# Nanobody variants against a plant LYR motif protein

The target is an LYR motif-containing protein from Magnoliopsida, possibly a single domain of it.

Target sequence: MAKGSGLIWATAEDLARNRPVVLSLYRQILRALNSPELPLGHAARLAKKAECRAIFIFGAEERSLHNIRDLVEAARHTLGLLNRGRLP

Starting nanobody: QVQLVETGGGLVQPGGSLRLSCTASGFLFRIYAMNWVRQAPGKGLEWLSGISSFTGSTYYADSVKGRFTISRDNAKNTLYLQMNSLQPDDTAVYFCAKGNHLFVQPVPDLDGDYYWGQGTQVTVSS

Predicted structure:
């Protein structure tokens, strides 16, 4: 693999390994946003779900290994906050 | 690898205006909520404003609401803060900040979950 600007590009294997993780996190965040434990009204829940969908659709095109890992880590942290009844 | 570079500060008279810029690199700028914070001499960090990645929702601290406007240009990986009606107590170093979560958090906990640059000095004096 060629190195250009110091970035490490994801291989096909990296993408295949990360895809089920990303999809799982996405689904879990959407489900967590429906929790009655969160102090969110219906409109606010819909807005955050729309933001989440846009983030993951855009992130699915990412090929930098660092940026993919960063998305996964941010998604995990976000899910953790939501599962504790905290707004991210 | 995350790099945030703030520019646009300077000396301005009370009632004046400044526009701050923050150029981001080393991360996928477009998917992250971004924030402006400041630190006045001898004080802690104060959150000022945040903007969501895709929906464009904006949030402001009461101290700046109506005077400051946050915006972003995802094509240029740049965050902006338009500051109007500046007063001496707005004197501070201004930082843009990136969190480790996906959504904007009004009045965020700034303990260690954020990256920021070296800042840009804003001085408001007559």
């Amino acid at each position: 693999m060629a190195k250009g600007s110091g970035l490490i590009w994801a291989t096909a294997e990296d993408l295949a390994r990360n895809r089920p993780v990303v999809l799982s996190l996405y689904r879990q965040i959407l489900r967590a946003l429906n929790s009655p434990e969160l102090p969110l009204g219906h409109a606010a829940r819909l807005a955050k779900k729309a933001e989440c969908r846009a983030i993951f659709i855009f992130g699915a095109e990412e090929r930098s290994l660092h940026n993919i890992r960063d998305l996964v880590e941010a998604a995990r942290h976000t899910l953790g906050l939501l599962n504790r009844g905290r707004l991210p | 690898q995350v790099q945030l570079v703030e520019t646009g500060g300077g000396l301005v008279q009370p009632g004046g205006s400044l526009r701050l810029s923050c150029t981001a690199s080393g991360f996928l700028f477009r998917i992250y909520a971004m924030n402006w914070v400041r630190q006045a001499p001898g004080k802690g960090l104060e959150w000022l404003s945040g903007i969501s990645s895709f929906t464009g929702s904006t949030y402001y601290a009461d101290s700046v609401k109506g005077r400051f406007t946050i915006s972003r240009d995802n094509a240029k990986n740049t965050l902006y803060l338009q500051m109007n009606s500046l007063q001496p107590d707005d004197t501070a170093v201004y930082f843009c900040a990136k969190g480790n979560h996906l959504f904007v958090q009004p009045v965020p906990d700034l303990d260690g979950d954020y990256y920021w640059g070296q800042g840009t000095q804003v001085t408001v004096s007559s």

The site is mostly helical. Target residues Ile55, Phe56, Phe58, Leu71 and Ala74 supply a nonpolar surface, accompanied by acidic Glu51 and Asp70 and the loop residues Glu62 and Pro88. All three binding loops of the nanobody (CDR1, CDR2 and CDR3) make contact. Numbering is sequential along each chain, not by an antibody scheme.

Every structure and binding outcome here comes from computation, not experiment. Each candidate is made from, and compared with, the best design so far, called the reference.

## 1. L28R

L28R in CDR1 sharply decreases predicted affinity. In the reference, Leu28 rests against target Glu62 and Asn67. Arginine might seem a good partner for the glutamate, but the candidate cannot be placed reliably, so its contacts are unknown.

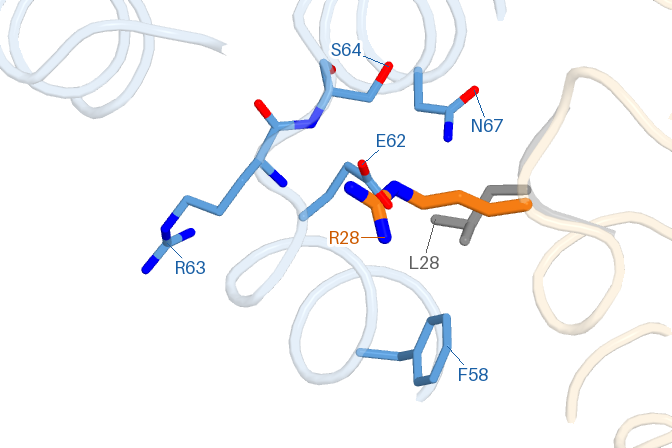
L28R overlaid on the reference pose near target Phe58, Glu62 and Asn67, with the old side chain gray, the new one orange and target residues blue. Here and below, any dashes link polar atoms that lie close in one sampled model; some don't hold up in repeat predictions, and the text doesn't count them.

## 2. S53R

S53R in CDR2 brings a large predicted loss. Ser53 hydrogen-bonds to target Glu51 through both backbone and side chain. The arginine candidate has no dependable pose; its bulk may outweigh any attraction between opposite charges.

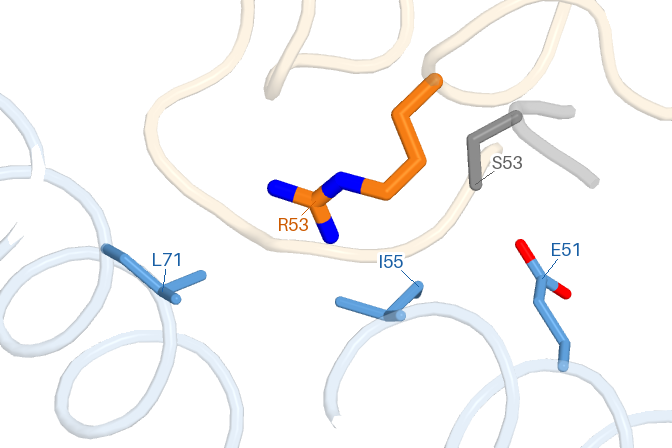
S53R beside target Glu51, Ile55 and Leu71.

## 3. S53N

With S53N, predicted binding is reduced. Asparagine could in principle hydrogen-bond to target Glu51 as serine does, but the model is too uncertain to show whether it does. Even a modest increase in size may be unwelcome here.

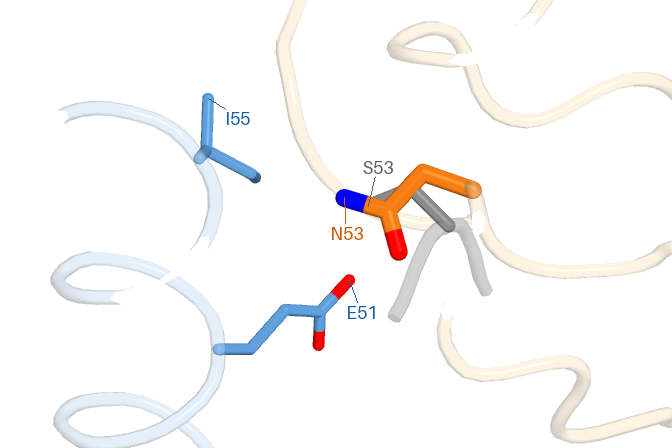
S53N beside target Glu51 and Ile55.

## 4. F54Y

Predicted affinity decreases with F54Y in CDR2. Phe54 lies against target Ala54, Ile55 and Phe58, while its backbone bonds to Glu51. The added hydroxyl may suit this nonpolar patch poorly, though there is no trustworthy pose to check.

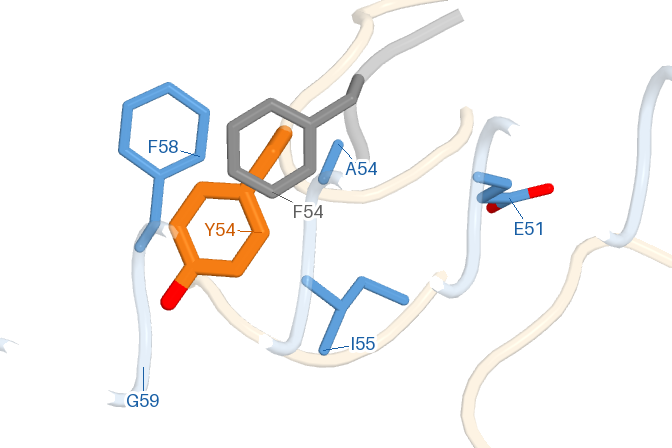
F54Y with target Glu51, Ala54, Ile55 and Phe58.

## 5. I31D

I31D in CDR1 greatly reduces predicted binding. Ile31 sits among target Ile55, Phe58 and Leu71. The candidate's placement is unresolved, but burying a carboxylate among these hydrophobic side chains would probably be costly.

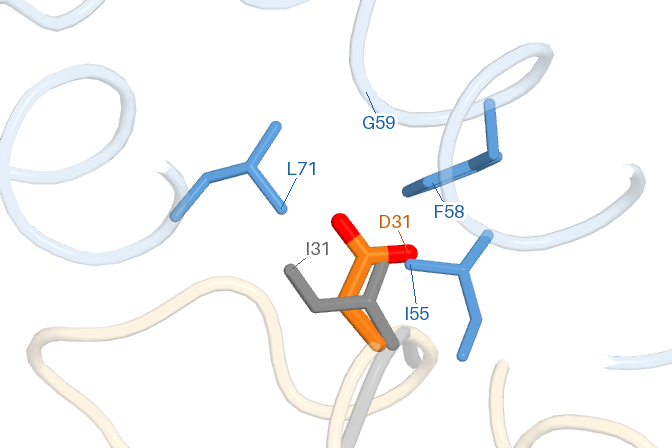
I31D overlaid on the reference pose near target Ile55, Phe58 and Leu71.

## 6. L28Q

A large predicted loss follows L28Q. Glutamine replaces the leucine that touches target Glu62 and Asn67, and no reliable pose emerges. Since a neutral amide fares badly as well as arginine, lost hydrophobic character is a likelier cause than charge alone.

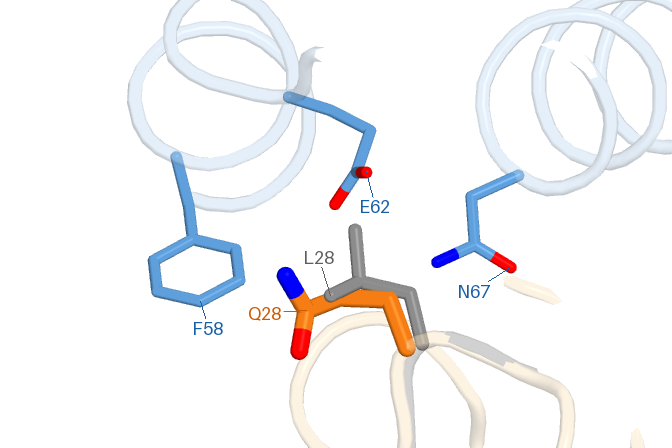
L28Q overlaid on the reference pose near target Phe58, Glu62 and Asn67.

## 7. K98M

K98M, at the base of CDR3, decreases predicted affinity. Neither lysine nor methionine touches the target consistently. Elsewhere, binder His101 and Gln105 gain contacts with target Pro88, but binder Ile31 loses target Ile55, and Ser53 loses both bonds to target Glu51. The lysine may help indirectly by positioning the loops.

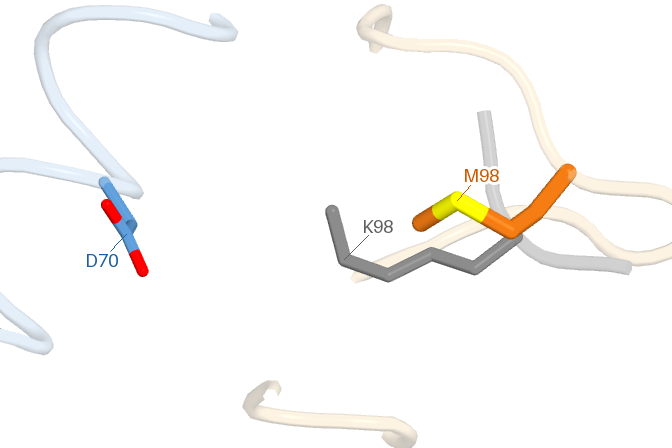
K98M with target Asp70.

## 8. I31L

Predicted binding is essentially unchanged by I31L, and the starting design remains the reference. Leucine keeps the contact with target Leu71 but not those with Ile55 and Phe58, and binder Ser53 loses its bonds to target Glu51. A similarly sized hydrophobic residue appears acceptable, and lost contacts evidently need not mean a worse outcome.

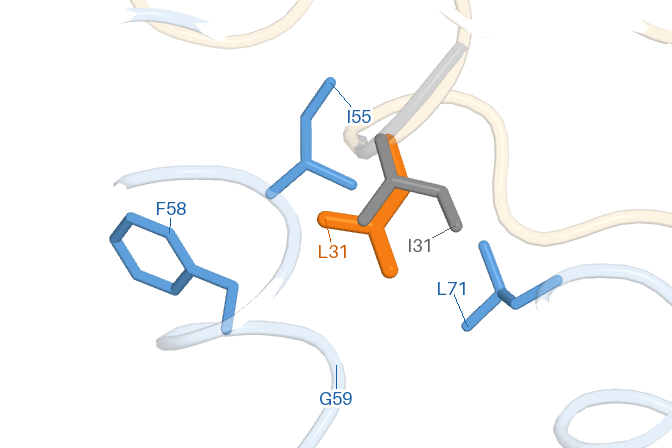
I31L among target Ile55, Phe58 and Leu71.

## 9. V104L

V104L in CDR3 increases predicted affinity, and this candidate becomes the reference. Valine and leucine both only graze target Lys48 and Pro88. The new contact is in another loop, where binder Tyr32 settles against target Asp70. A small shift in the nanobody's seating is possible, but the local contacts do not explain the gain.

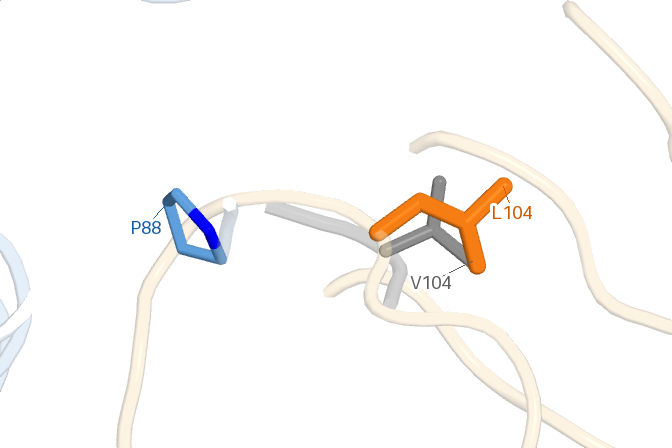
V104L near target Pro88.

## 10. Y32H

Y32H in CDR1 reduces predicted binding. Tyr32 hydrogen-bonds to target Asp70 and lies against both Asp70 and Ala74. Histidine preserves the Asp70 interactions but no longer reaches Ala74, suggesting that the larger ring's nonpolar contact matters.

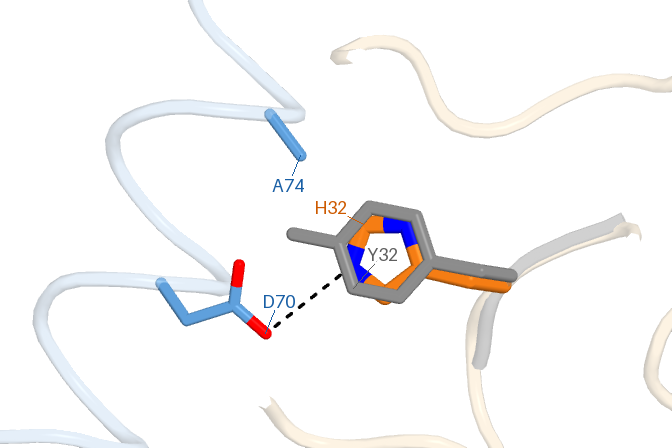
Y32H beside target Asp70 and Ala74.

## 11. L28N

Predicted affinity decreases steeply with L28N. Asparagine trades leucine's packing against target Glu62 and Asn67 for a hydrogen bond to Glu62. Binder Phe103 picks up target Lys48, but binder Ile31, Tyr32 and Ser53 lose some of their contact with the target. A polar bond seems a poor substitute for leucine's nonpolar bulk.

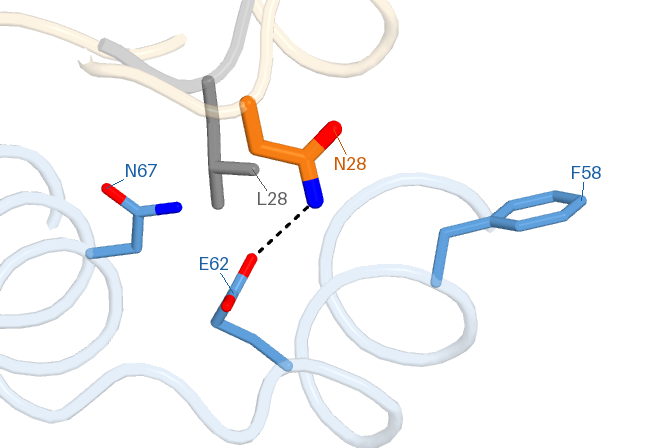
L28N with target Phe58, Glu62 and Asn67.

## 12. S53L

S53L produces a large predicted loss. Leucine touches target Glu51 but makes neither of serine's hydrogen bonds. Binder Leu104 gains a backbone bond to target Lys48, while CDR1 loses contacts with target Ile55, Phe58 and Asn67. Every replacement tried is larger than serine, which points to limited room.

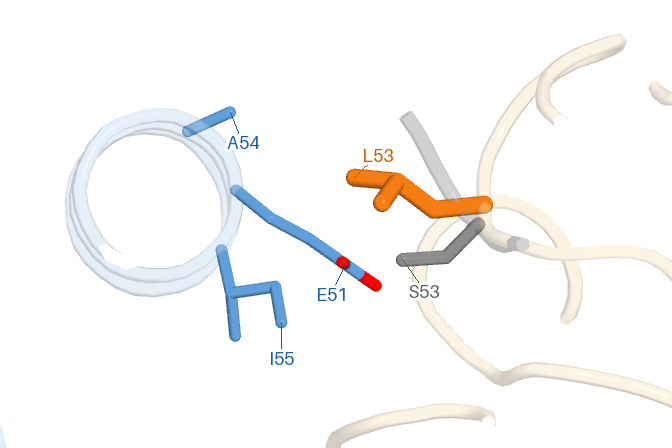
S53L beside target Glu51, Ala54 and Ile55.

## 13. Q105N

Q105N in CDR3 leaves predicted binding about the same and is not carried forward. Glutamine's packing against target Pro88 gives way to a hydrogen bond between the two backbones, and binder Leu104 adds a backbone bond to target Lys48. These changes may roughly cancel.

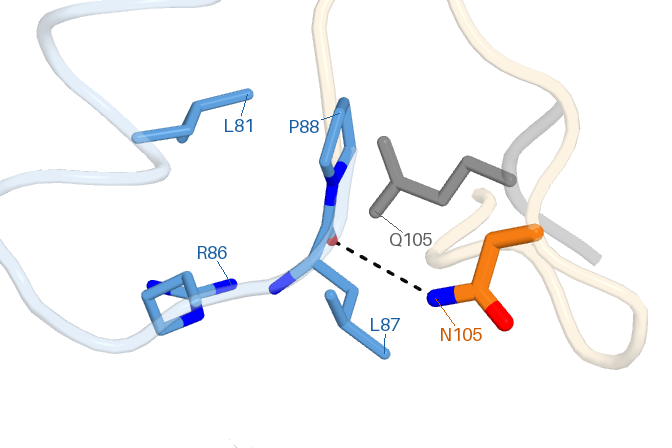
Q105N near target Leu81, Arg86, Leu87 and Pro88.

## 14. L110W

With L110W in CDR3, predicted affinity holds roughly level, and the reference stays. Neither residue makes a lasting contact with the target, so the large indole ring probably adds nothing to the interface.

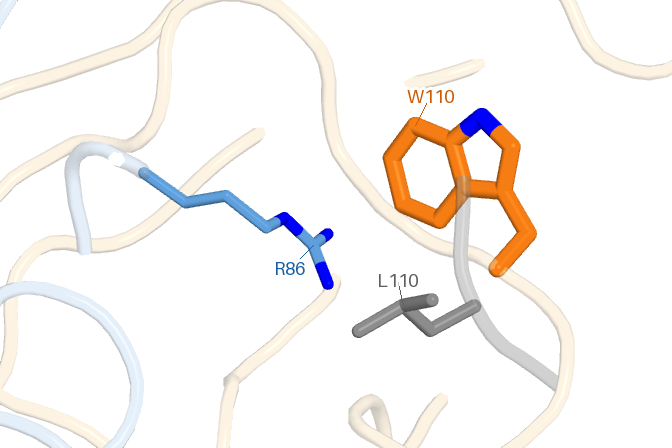
L110W with target Arg86.

## 15. F54Y

F54Y, now made in the reference carrying V104L, strongly reduces predicted binding. Tyrosine still meets target Ala54, Ile55 and Phe58, but the backbone bonds from binder positions 53 and 54 to target Glu51 disappear. Binder Arg30 and Ile31 also lose target Phe58. Accommodating the hydroxyl may displace both loops, which would also fit candidate 4.

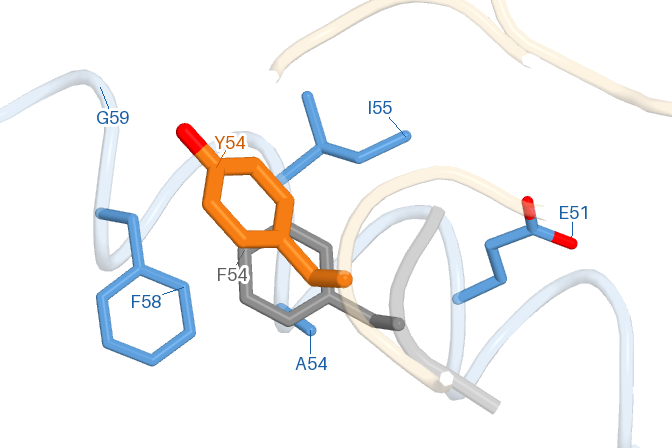
F54Y with target Glu51, Ala54, Ile55 and Phe58.

## 16. I31Y

The predicted loss from I31Y is large. Tyrosine gives up target Ile55, touches Phe58, Gly59 and Leu71, and bonds to the Phe58 backbone. Although binder Leu28 and Leu104 gain contacts, Tyr32 lets go of target Asp70 and Leu102 of target Phe56. The ring appears too big to fit without disturbing other parts of the interface.

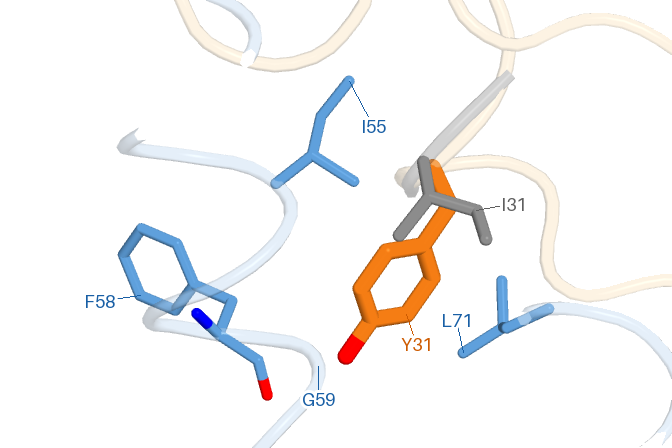
I31Y among target Ile55, Phe58, Gly59 and Leu71.

## 17. Y32R

Y32R greatly decreases predicted affinity. Arg32 and binder Lys98 both form salt bridges with target Asp70, and binder Phe103 reaches target Lys48, but tyrosine's packing against target Asp70 and Ala74 is gone. As with histidine, a polar link to Asp70 apparently cannot replace the ring's fit against the helix.

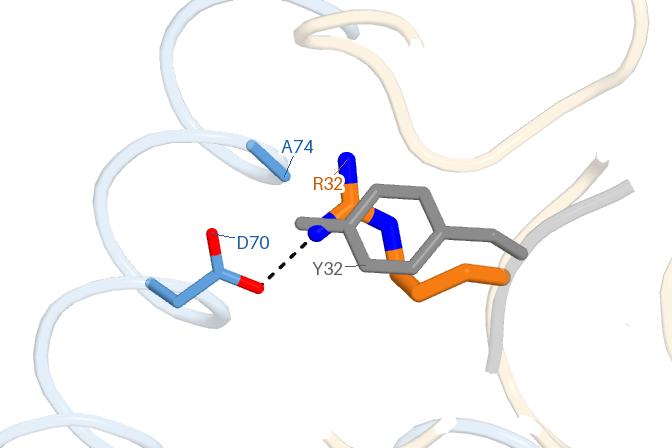
Y32R beside target Asp70 and Ala74.

## 18. F103L

Predicted binding is improved by F103L in CDR3, and the edit is kept. Leucine retains phenylalanine's contacts with target Leu33, Glu51, Cys52, Thr78 and Pro88, while dropping Ile29 and Ile55. Binder Leu104 gains a backbone bond to target Lys48, and binder Gln105 now touches target Leu87. The smaller side chain may let the loop seat better. The Lys48 bond alone is unlikely to explain this, since it also appears in candidates that do not improve.

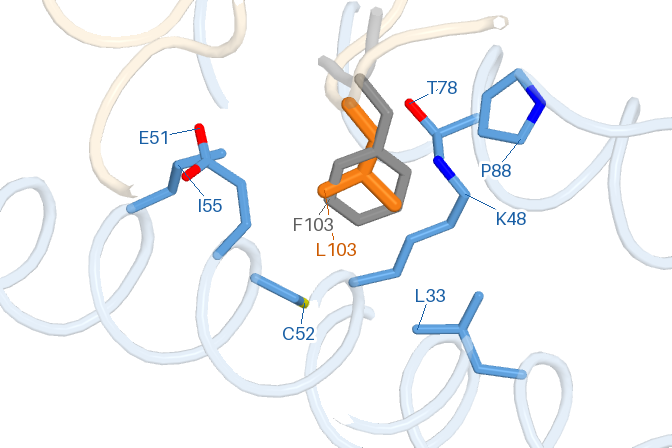
F103L among target Leu33, Lys48, Glu51, Cys52, Thr78 and Pro88.

## The final design and what the target favors

The best design carries V104L and F103L. Its predicted binding is much improved over the start, and its interface is modelled with moderate confidence.

Final nanobody: QVQLVETGGGLVQPGGSLRLSCTASGFLFRIYAMNWVRQAPGKGLEWLSGISSFTGSTYYADSVKGRFTISRDNAKNTLYLQMNSLQPDDTAVYFCAKGNHLLLQPVPDLDGDYYWGQGTQVTVSS

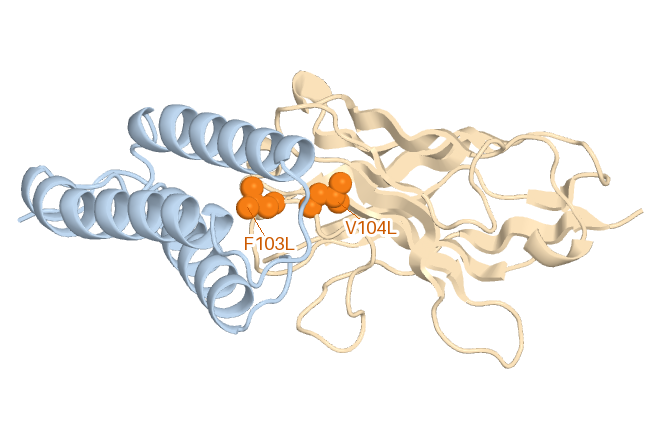
The final complex, with the target pale blue, the binder pale orange and the edited Leu103 and Leu104 side chains as orange spheres.

In CDR1, the predictions favor well-fitted nonpolar packing. Position 28 prefers leucine to every polar residue tried. Position 31 suits isoleucine or leucine against target Leu71, and position 32 favors tyrosine, which spans target Asp70 and Ala74.

In CDR2, they favor a small serine at 53 and phenylalanine without an added hydroxyl at 54. Together with binder Thr55, these residues hydrogen-bond to target Glu51, while the ring covers target Ala54, Ile55 and Phe58.

In CDR3, they favor leucine at both 103 and 104, and lysine over methionine at 98. Binder His101 and Leu102 also sit in the modelled interface, with Leu102 against target Ile55, Phe56, Ala74 and Ala75, but their preferences are untested. The edits tried at 105 and 110 make little difference.

The predictions argue against enlarging position 53, placing a charge or a bulky ring at 31, and trading packing at 28 or 32 for polar interactions. Although the site has several acidic residues, each arginine introduced beside one gives a large predicted loss.